Biochemist: The target is a DUF2383 domain-containing protein from Sphingobacteriaceae, possibly a single domain of it: MENLEAKTPLLNDLIQLNNDRIAGYENAIQELDDNDTDLKSEFHNFITQSYQFITELKDELERTGGKANDRATVEGEFFRSWMDMKALFSEDKRRAILKSCIEGENIIYEAYDYAEKLEEIPSDARFLLSQHKQQLKLASNKVMTLYEAENRA

The starting minibinder, our first baseline, is: PEGAVRRLRELAARVNRRDAAMVRPVITAVQDGEAAQPLLVLEGLVERGRGTQTIRDMIEILREHLREEAQ

Modelled complex:
Amino acid sequence: MENLEAKTPLLNDLIQLNNDRIAGYENAIQELDDNDTDLKSEFHNFITQSYQFITELKDELERTGGKANDRATVEGEFFRSWMDMKALFSEDKRRAILKSCIEGENIIYEAYDYAEKLEEIPSDARFLLSQHKQQLKLASNKVMTLYEAENRA
Amino acid sequence: PEGAVRRLRELAARVNRRDAAMVRPVITAVQDGEAAQPLLVLEGLVERGRGTQTIRDMIEILREHLREEAQ
Repeated sequence: MENLEAKTPLLNDLIQLNNDRIAGYENAIQELDDNDTDLKSEFHNFITQSYQFITELKDELERTGGKANDRATVEGEFFRSWMDMKALFSEDKRRAILKSCIEGENIIYEAYDYAEKLEEIPSDARFLLSQHKQQLKLASNKVMTLYEAENRA
Repeated sequence: PEGAVRRLRELAARVNRRDAAMVRPVITAVQDGEAAQPLLVLEGLVERGRGTQTIRDMIEILREHLREEAQ
């Protein structure tokens, strides 16, 4: 209860990670070939998901007087540049992009898991993070399934 | 490569979670013998004015590693 001030930096970190996720999938869509419509459709769904998460995180912050900070991060720029580099040097751009997306999904999932488990986080915020984390697990499984299908093809 | 991987792991352990997330794929690239790729990305970030201390530390580790491999 006393750690409402701890909530603001934690939720803002997750807002920034969701913005990075959006930018990451936008970059992935741009890198894919015109024929990769199945991946582009799924990646648009993940972008929509992160926009909804940001709205919910901002609402939770504002409910208790916190201010949202959704500035772009250096880490997000690194991951987009890293994705581009891996795609450039890969014989299979589709597979390389999916592998990068798996790495990105792991990062945001771990951040949610870490934040959810902190004793300082209020129960309403913890519940919201748990709900996002469950949805992120489903998204990560979908990306992994798509990646594994490339290995069989 | 063991020296560079150890130094990168030590770096990841002493930085915040977000910076540590950048270090992990660099570790993997070093283990795979592809250290030049992350070095180019990191140097590009510094050139664009986005160089944090963590990024500069990784560059130093990678440059030393690649110099040692060239011998």

Where do they meet?

Structural biologist: The binder's second and third helices cover a mostly helical site. The target offers a hydrophobic patch at Phe78, Trp82 and Met85, along with acidic Asp13, Glu75, Glu77 and Glu110. All structures and outcomes here are computed predictions, untested by experiment.

Biochemist: Do Arg17→Trp, Pro38→Leu and Leu42→His make the binder a stronger or a weaker candidate?

Structural biologist: Far weaker, the model predicts. In the baseline, Arg17 hydrogen-bonds to the backbone of target Glu110, while Pro38 and Leu42 touch target Trp82 and Phe78. The new design has no reliable placement. Polar histidine may suit the hydrophobic patch poorly, but any of the three could be responsible.

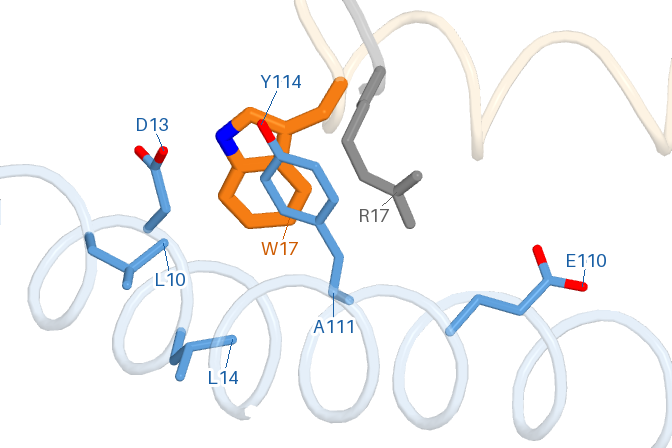
Arg17→Trp near target Glu110 and Tyr114, with the old side chain gray, the new one orange and target residues blue. Dashes in these pictures mark polar contacts in a single prediction; the description keeps to bonds found in a majority of the models.

Biochemist: Do Arg17→Lys and Ala21→Met loosen the binder's hold?

Structural biologist: Yes, the predicted hold is reduced. Lysine keeps the contact with target Tyr114 but loses the hydrogen bond to Glu110. Methionine meets target Ile107, as alanine does, so its bulk finds no new partner.

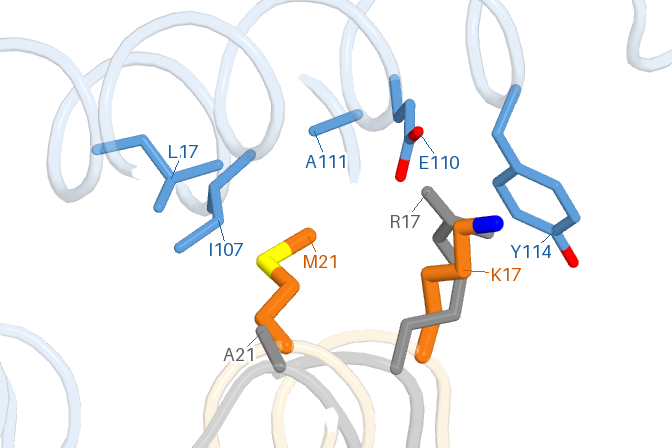
Arg17→Lys and Ala21→Met beside target Ile107, Glu110 and Tyr114.

Biochemist: With Arg18→Glu and Glu34→Ser, would it hold more firmly?

Structural biologist: No, far less firmly in the prediction, with no dependable docking. Both original residues form salt bridges, Arg18 with target Asp13 and Glu34 with target Lys86. Neither replacement can do that, and glutamate would probably be repelled by target Asp13 and Glu75.

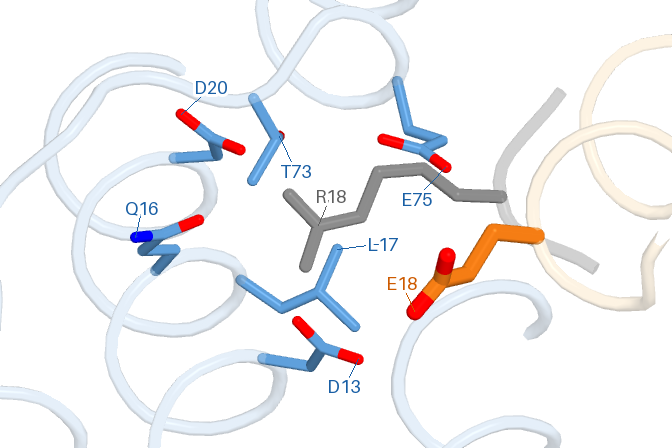
Arg18→Glu among target Asp13, Gln16 and Glu75.

Biochemist: Is a design with Arg17→Met and Asp19→His stronger or weaker?

Structural biologist: Neither; it is predicted to be equivalent. Methionine gives up the Glu110 hydrogen bond but nestles against target Leu10, Leu14, Ala111 and Tyr114. Histidine turns a like-charge encounter with target Glu75 into a hydrogen bond. Losses elsewhere, including the salt bridge to target Lys86, may offset these gains. The baseline stays.

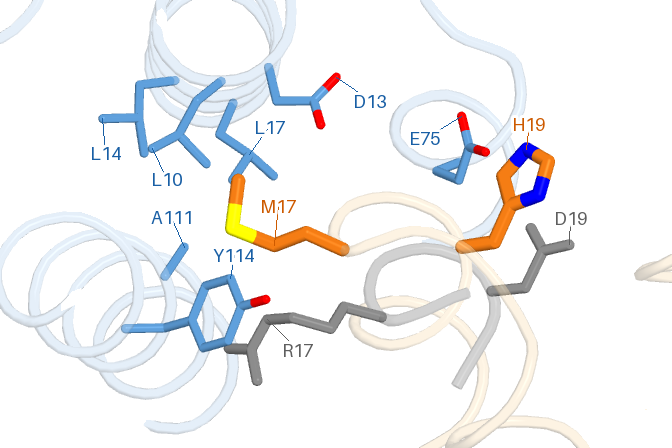
Arg17→Met and Asp19→His with target Leu10, Leu14, Glu75 and Tyr114.

Biochemist: Do Arg50→Ile and Ile55→Tyr reduce the hold?

Structural biologist: Yes, the modelled hold drops sharply, and the binder's position becomes uncertain. Arg50, in a loop, lies against target Val74 and pairs with Glu77, a charge isoleucine cannot match. Ile55 only grazes target Val74, and a bulky tyrosine there might also disturb the fit.

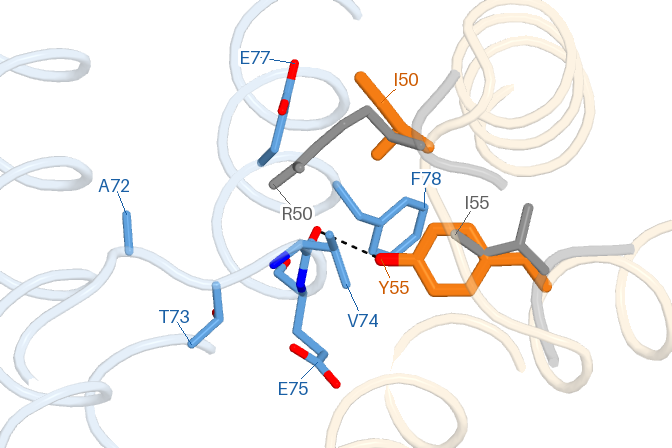
Arg50→Ile and Ile55→Tyr near target Val74 and Glu77.

Biochemist: Would Pro38→Val and Leu40→Gln give a firmer grip?

Structural biologist: Yes, a far firmer one is predicted. In the third helix, proline touches target Trp82, whereas valine reaches both Trp82 and Phe78. Glutamine keeps leucine's contact with target Met85, and binder Glu34 picks up target Phe89. Valine may fill the aromatic patch better and restore a backbone hydrogen bond within the helix, though its share cannot be separated from glutamine's. This becomes the baseline.

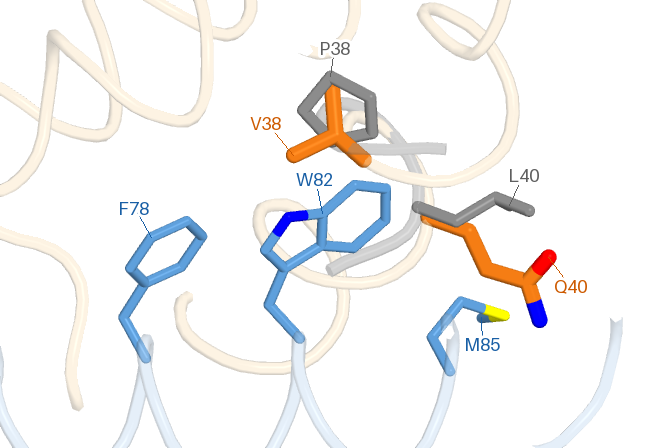
Pro38→Val and Leu40→Gln against target Phe78, Trp82 and Met85.

Biochemist: Do Arg17→Tyr and Arg48→Ala make a stronger or a weaker candidate?

Structural biologist: Weaker, by prediction. Arg17 now touches just target Tyr114; tyrosine adds Ala111 and a hydrogen bond to Asp13. Alanine, however, loses Arg48's salt bridge to target Glu77, which, with a few contacts lost elsewhere, plausibly outweighs that gain.

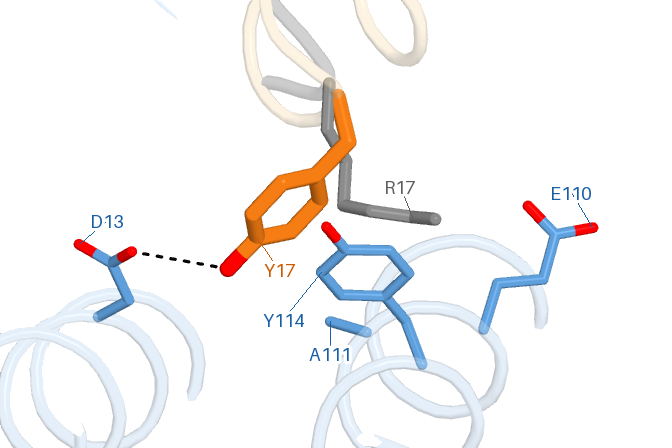
Arg17→Tyr near target Asp13, Ala111 and Tyr114.

Biochemist: Do Arg17→His, Asp19→Ser and Pro25→Ile loosen the hold?

Structural biologist: No, the predicted hold becomes firmer. Histidine keeps the contact with target Tyr114, and isoleucine keeps proline's contacts with target Phe78 and Phe79. Serine removes a negative charge beside target Glu75 and hydrogen-bonds to it instead. That relief may help, as may taking proline out of the second helix, but neither is tested alone. All three carry forward into the new baseline.

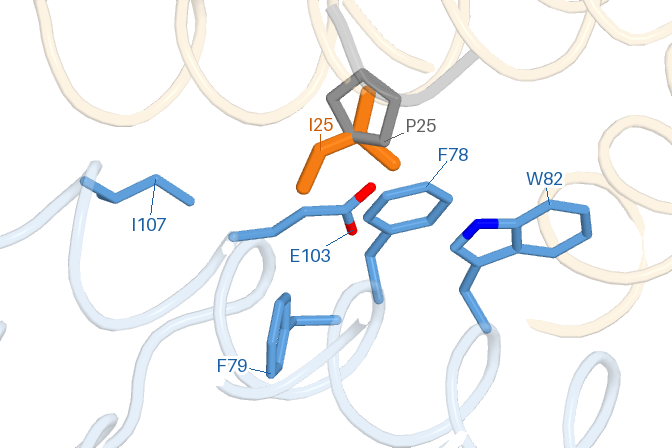
Pro25→Ile beside target Phe78 and Phe79.

Biochemist: With Gly3→Pro, Thr52→Ile and His65→Tyr, would it hold more firmly?

Structural biologist: No, about as firmly as the baseline, in the model. Isoleucine rests on target Val74 just as threonine does. Binder positions 3 and 65 have no lasting contact before or after.

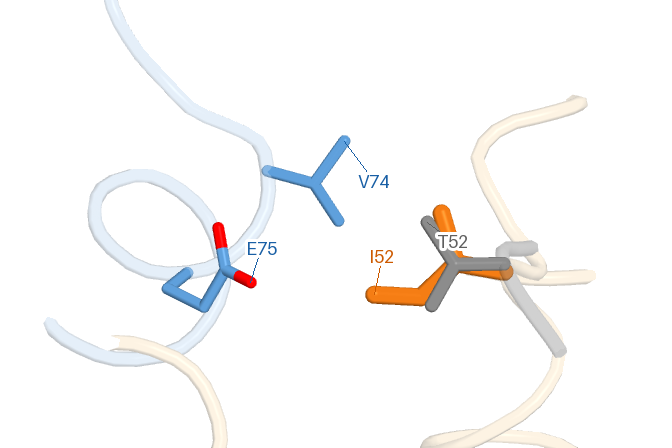
Thr52→Ile next to target Val74 and Glu75.

Biochemist: Is the binder stronger or weaker with Val26→Ile, Leu45→Gly and Arg48→Met?

Structural biologist: It is expected to be weaker. Position 26 still meets target Phe78, but glycine abandons Leu45's packing against target Glu77 and Phe78, and methionine cannot replace the salt bridge to Glu77. Glycine also tends to destabilize helices, so several causes are plausible.

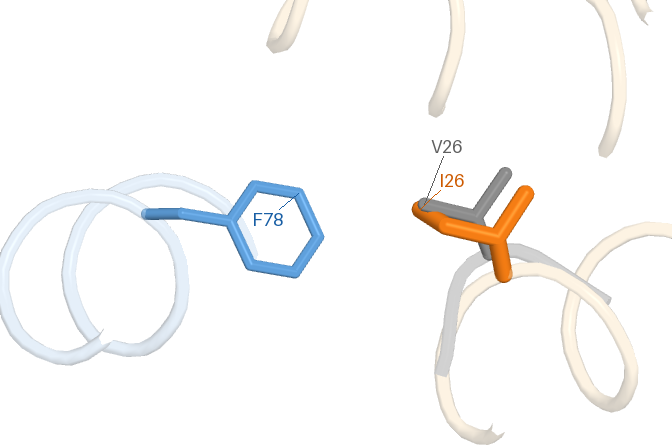
Val26→Ile against target Phe78.

Biochemist: Do Arg56→His and Glu69→Gln reduce the hold?

Structural biologist: No, the computed hold is essentially unaffected. Both sit in the binder's fourth helix, where neither the old nor the new side chains engage the target steadily.

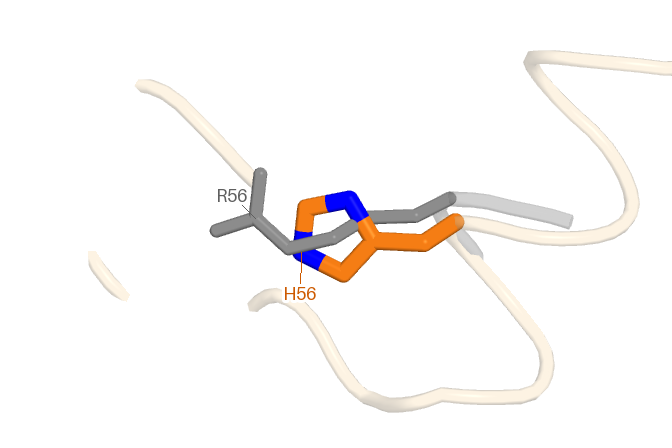
Arg56→His, with no target residue close enough to draw.

Biochemist: Would pairing Thr52→Ile with Arg56→His tighten it?

Structural biologist: No, the predicted grip is much as before. Position 52 again touches target Val74, and 56 finds no partner. Binder Arg18 trades its hydrogen bond to target Gln16 for a salt bridge with Glu75, with no evident net benefit.

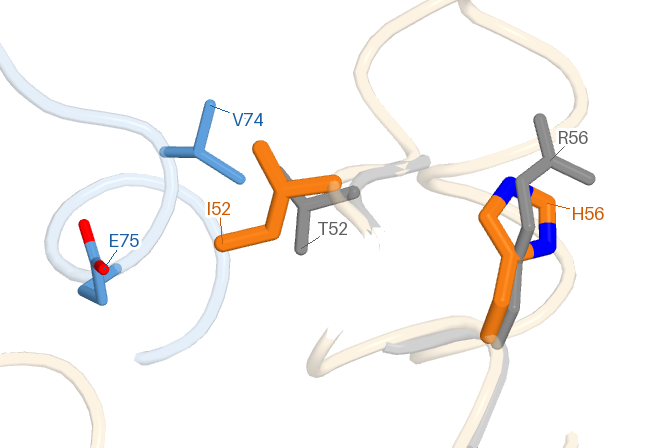
Thr52→Ile and Arg56→His, with target Val74 and Glu75.

Biochemist: Do Thr52→Ile, Gln53→Arg and Met58→Ala give a stronger or a weaker candidate?

Structural biologist: Neither; the model puts it level with the baseline. Binder positions 53 and 58 stay out of steady contact, and target Val74 seems to accept threonine and isoleucine equally.

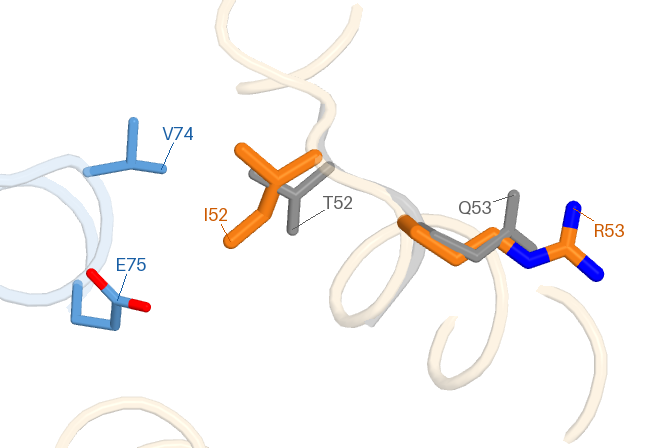
Thr52→Ile and Gln53→Arg, with target Val74 and Glu75.

Biochemist: Do Gly3→Pro, Ile61→Met and His65→Tyr weaken the hold?

Structural biologist: No, it is predicted to stay about the same. These positions, in the binder's first and fourth helices, form no persistent contacts with either set of side chains.

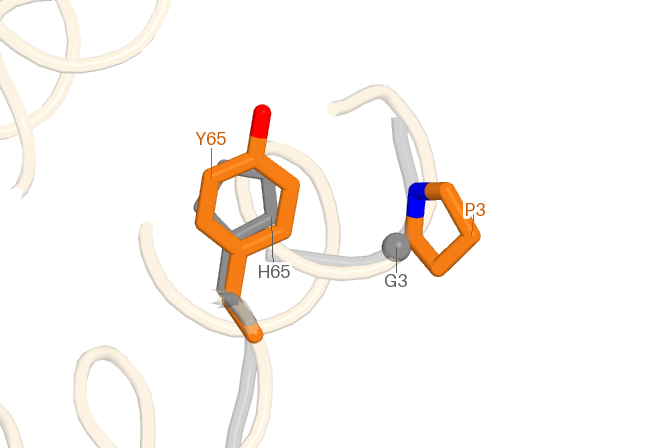
Gly3→Pro and His65→Tyr, with no target residue within drawing range.

Biochemist: With His17→Ile, Arg18→Asn and Ala29→Phe, would it hold more firmly?

Structural biologist: No, far less firmly, the model suggests. Isoleucine adds target Asp13 and Ala111 to the Tyr114 contact, and phenylalanine meets target Trp82, as alanine does. Asparagine keeps the hydrogen bond to target Gln16 but loses the salt bridge to Asp13. That missing charge is a likely cause, although the other replacements may contribute.

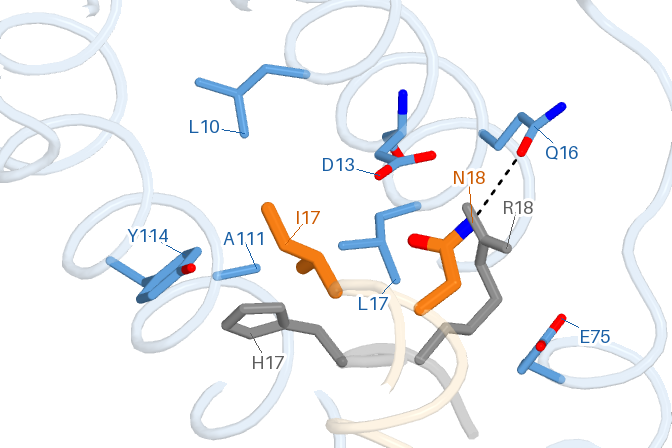
Arg18→Asn and His17→Ile among target Asp13, Gln16, Glu75 and Tyr114.

Biochemist: Is a design with Gly3→Pro, Ala12→Arg and Gln31→Glu stronger or weaker?

Structural biologist: Neither; it comes out equivalent in the prediction. These residues in the binder's first two helices have no steady partner before or after, which may be why the added charges matter little.

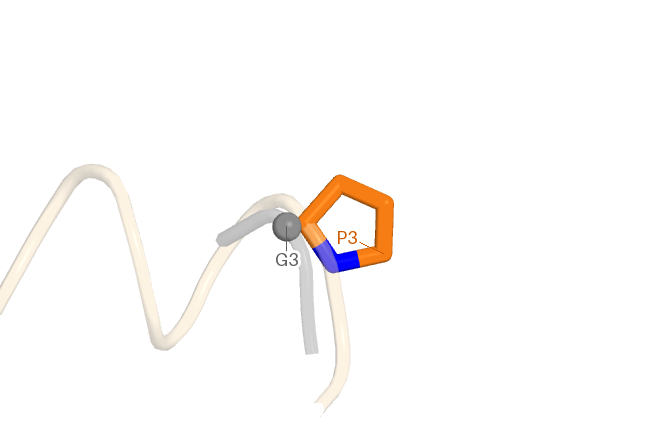
Gly3→Pro, with no target residue near enough to show.

Biochemist: Which design is best overall?

Structural biologist: The baseline carrying Arg17→His, Asp19→Ser, Pro25→Ile, Pro38→Val and Leu40→Gln. It is predicted to bind far better than the start, with a confidently modelled interface.

Its sequence is: PEGAVRRLRELAARVNHRSAAMVRIVITAVQDGEAAQVLQVLEGLVERGRGTQTIRDMIEILREHLREEAQ

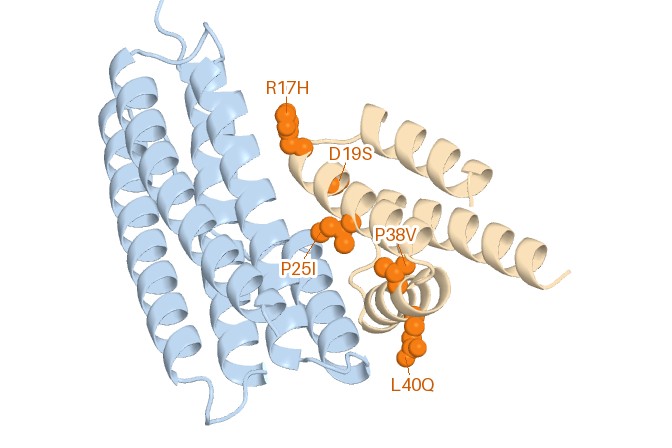
The final complex, with the target pale blue, the binder pale orange and side chains that differ from the start as orange spheres.

Biochemist: So what does this target want from a binder?

Structural biologist: The predictions favor a hydrophobic face over target Phe78, Phe79, Trp82 and Met85, built from binder Met22, Ile25, Val26, Ala29, Val38, Val41, Leu42 and Leu45, with aliphatic side chains in place of proline at 25 and 38. Around it they favor complementary charges: binder Arg18 for target Asp13, Arg48 and Arg50 for target Glu77, and Glu34 for target Lys86. Neutral, hydrogen-bonding Ser19 suits target Glu75, while binder His17 and Gln40 cover target Tyr114 and Met85.

They argue against removing those three arginines, placing acids near the target's acids, or putting histidine at 42 or glycine at 45. Replacements away from the interface mostly change little. Since every design combines replacements, each single-position preference remains an inference.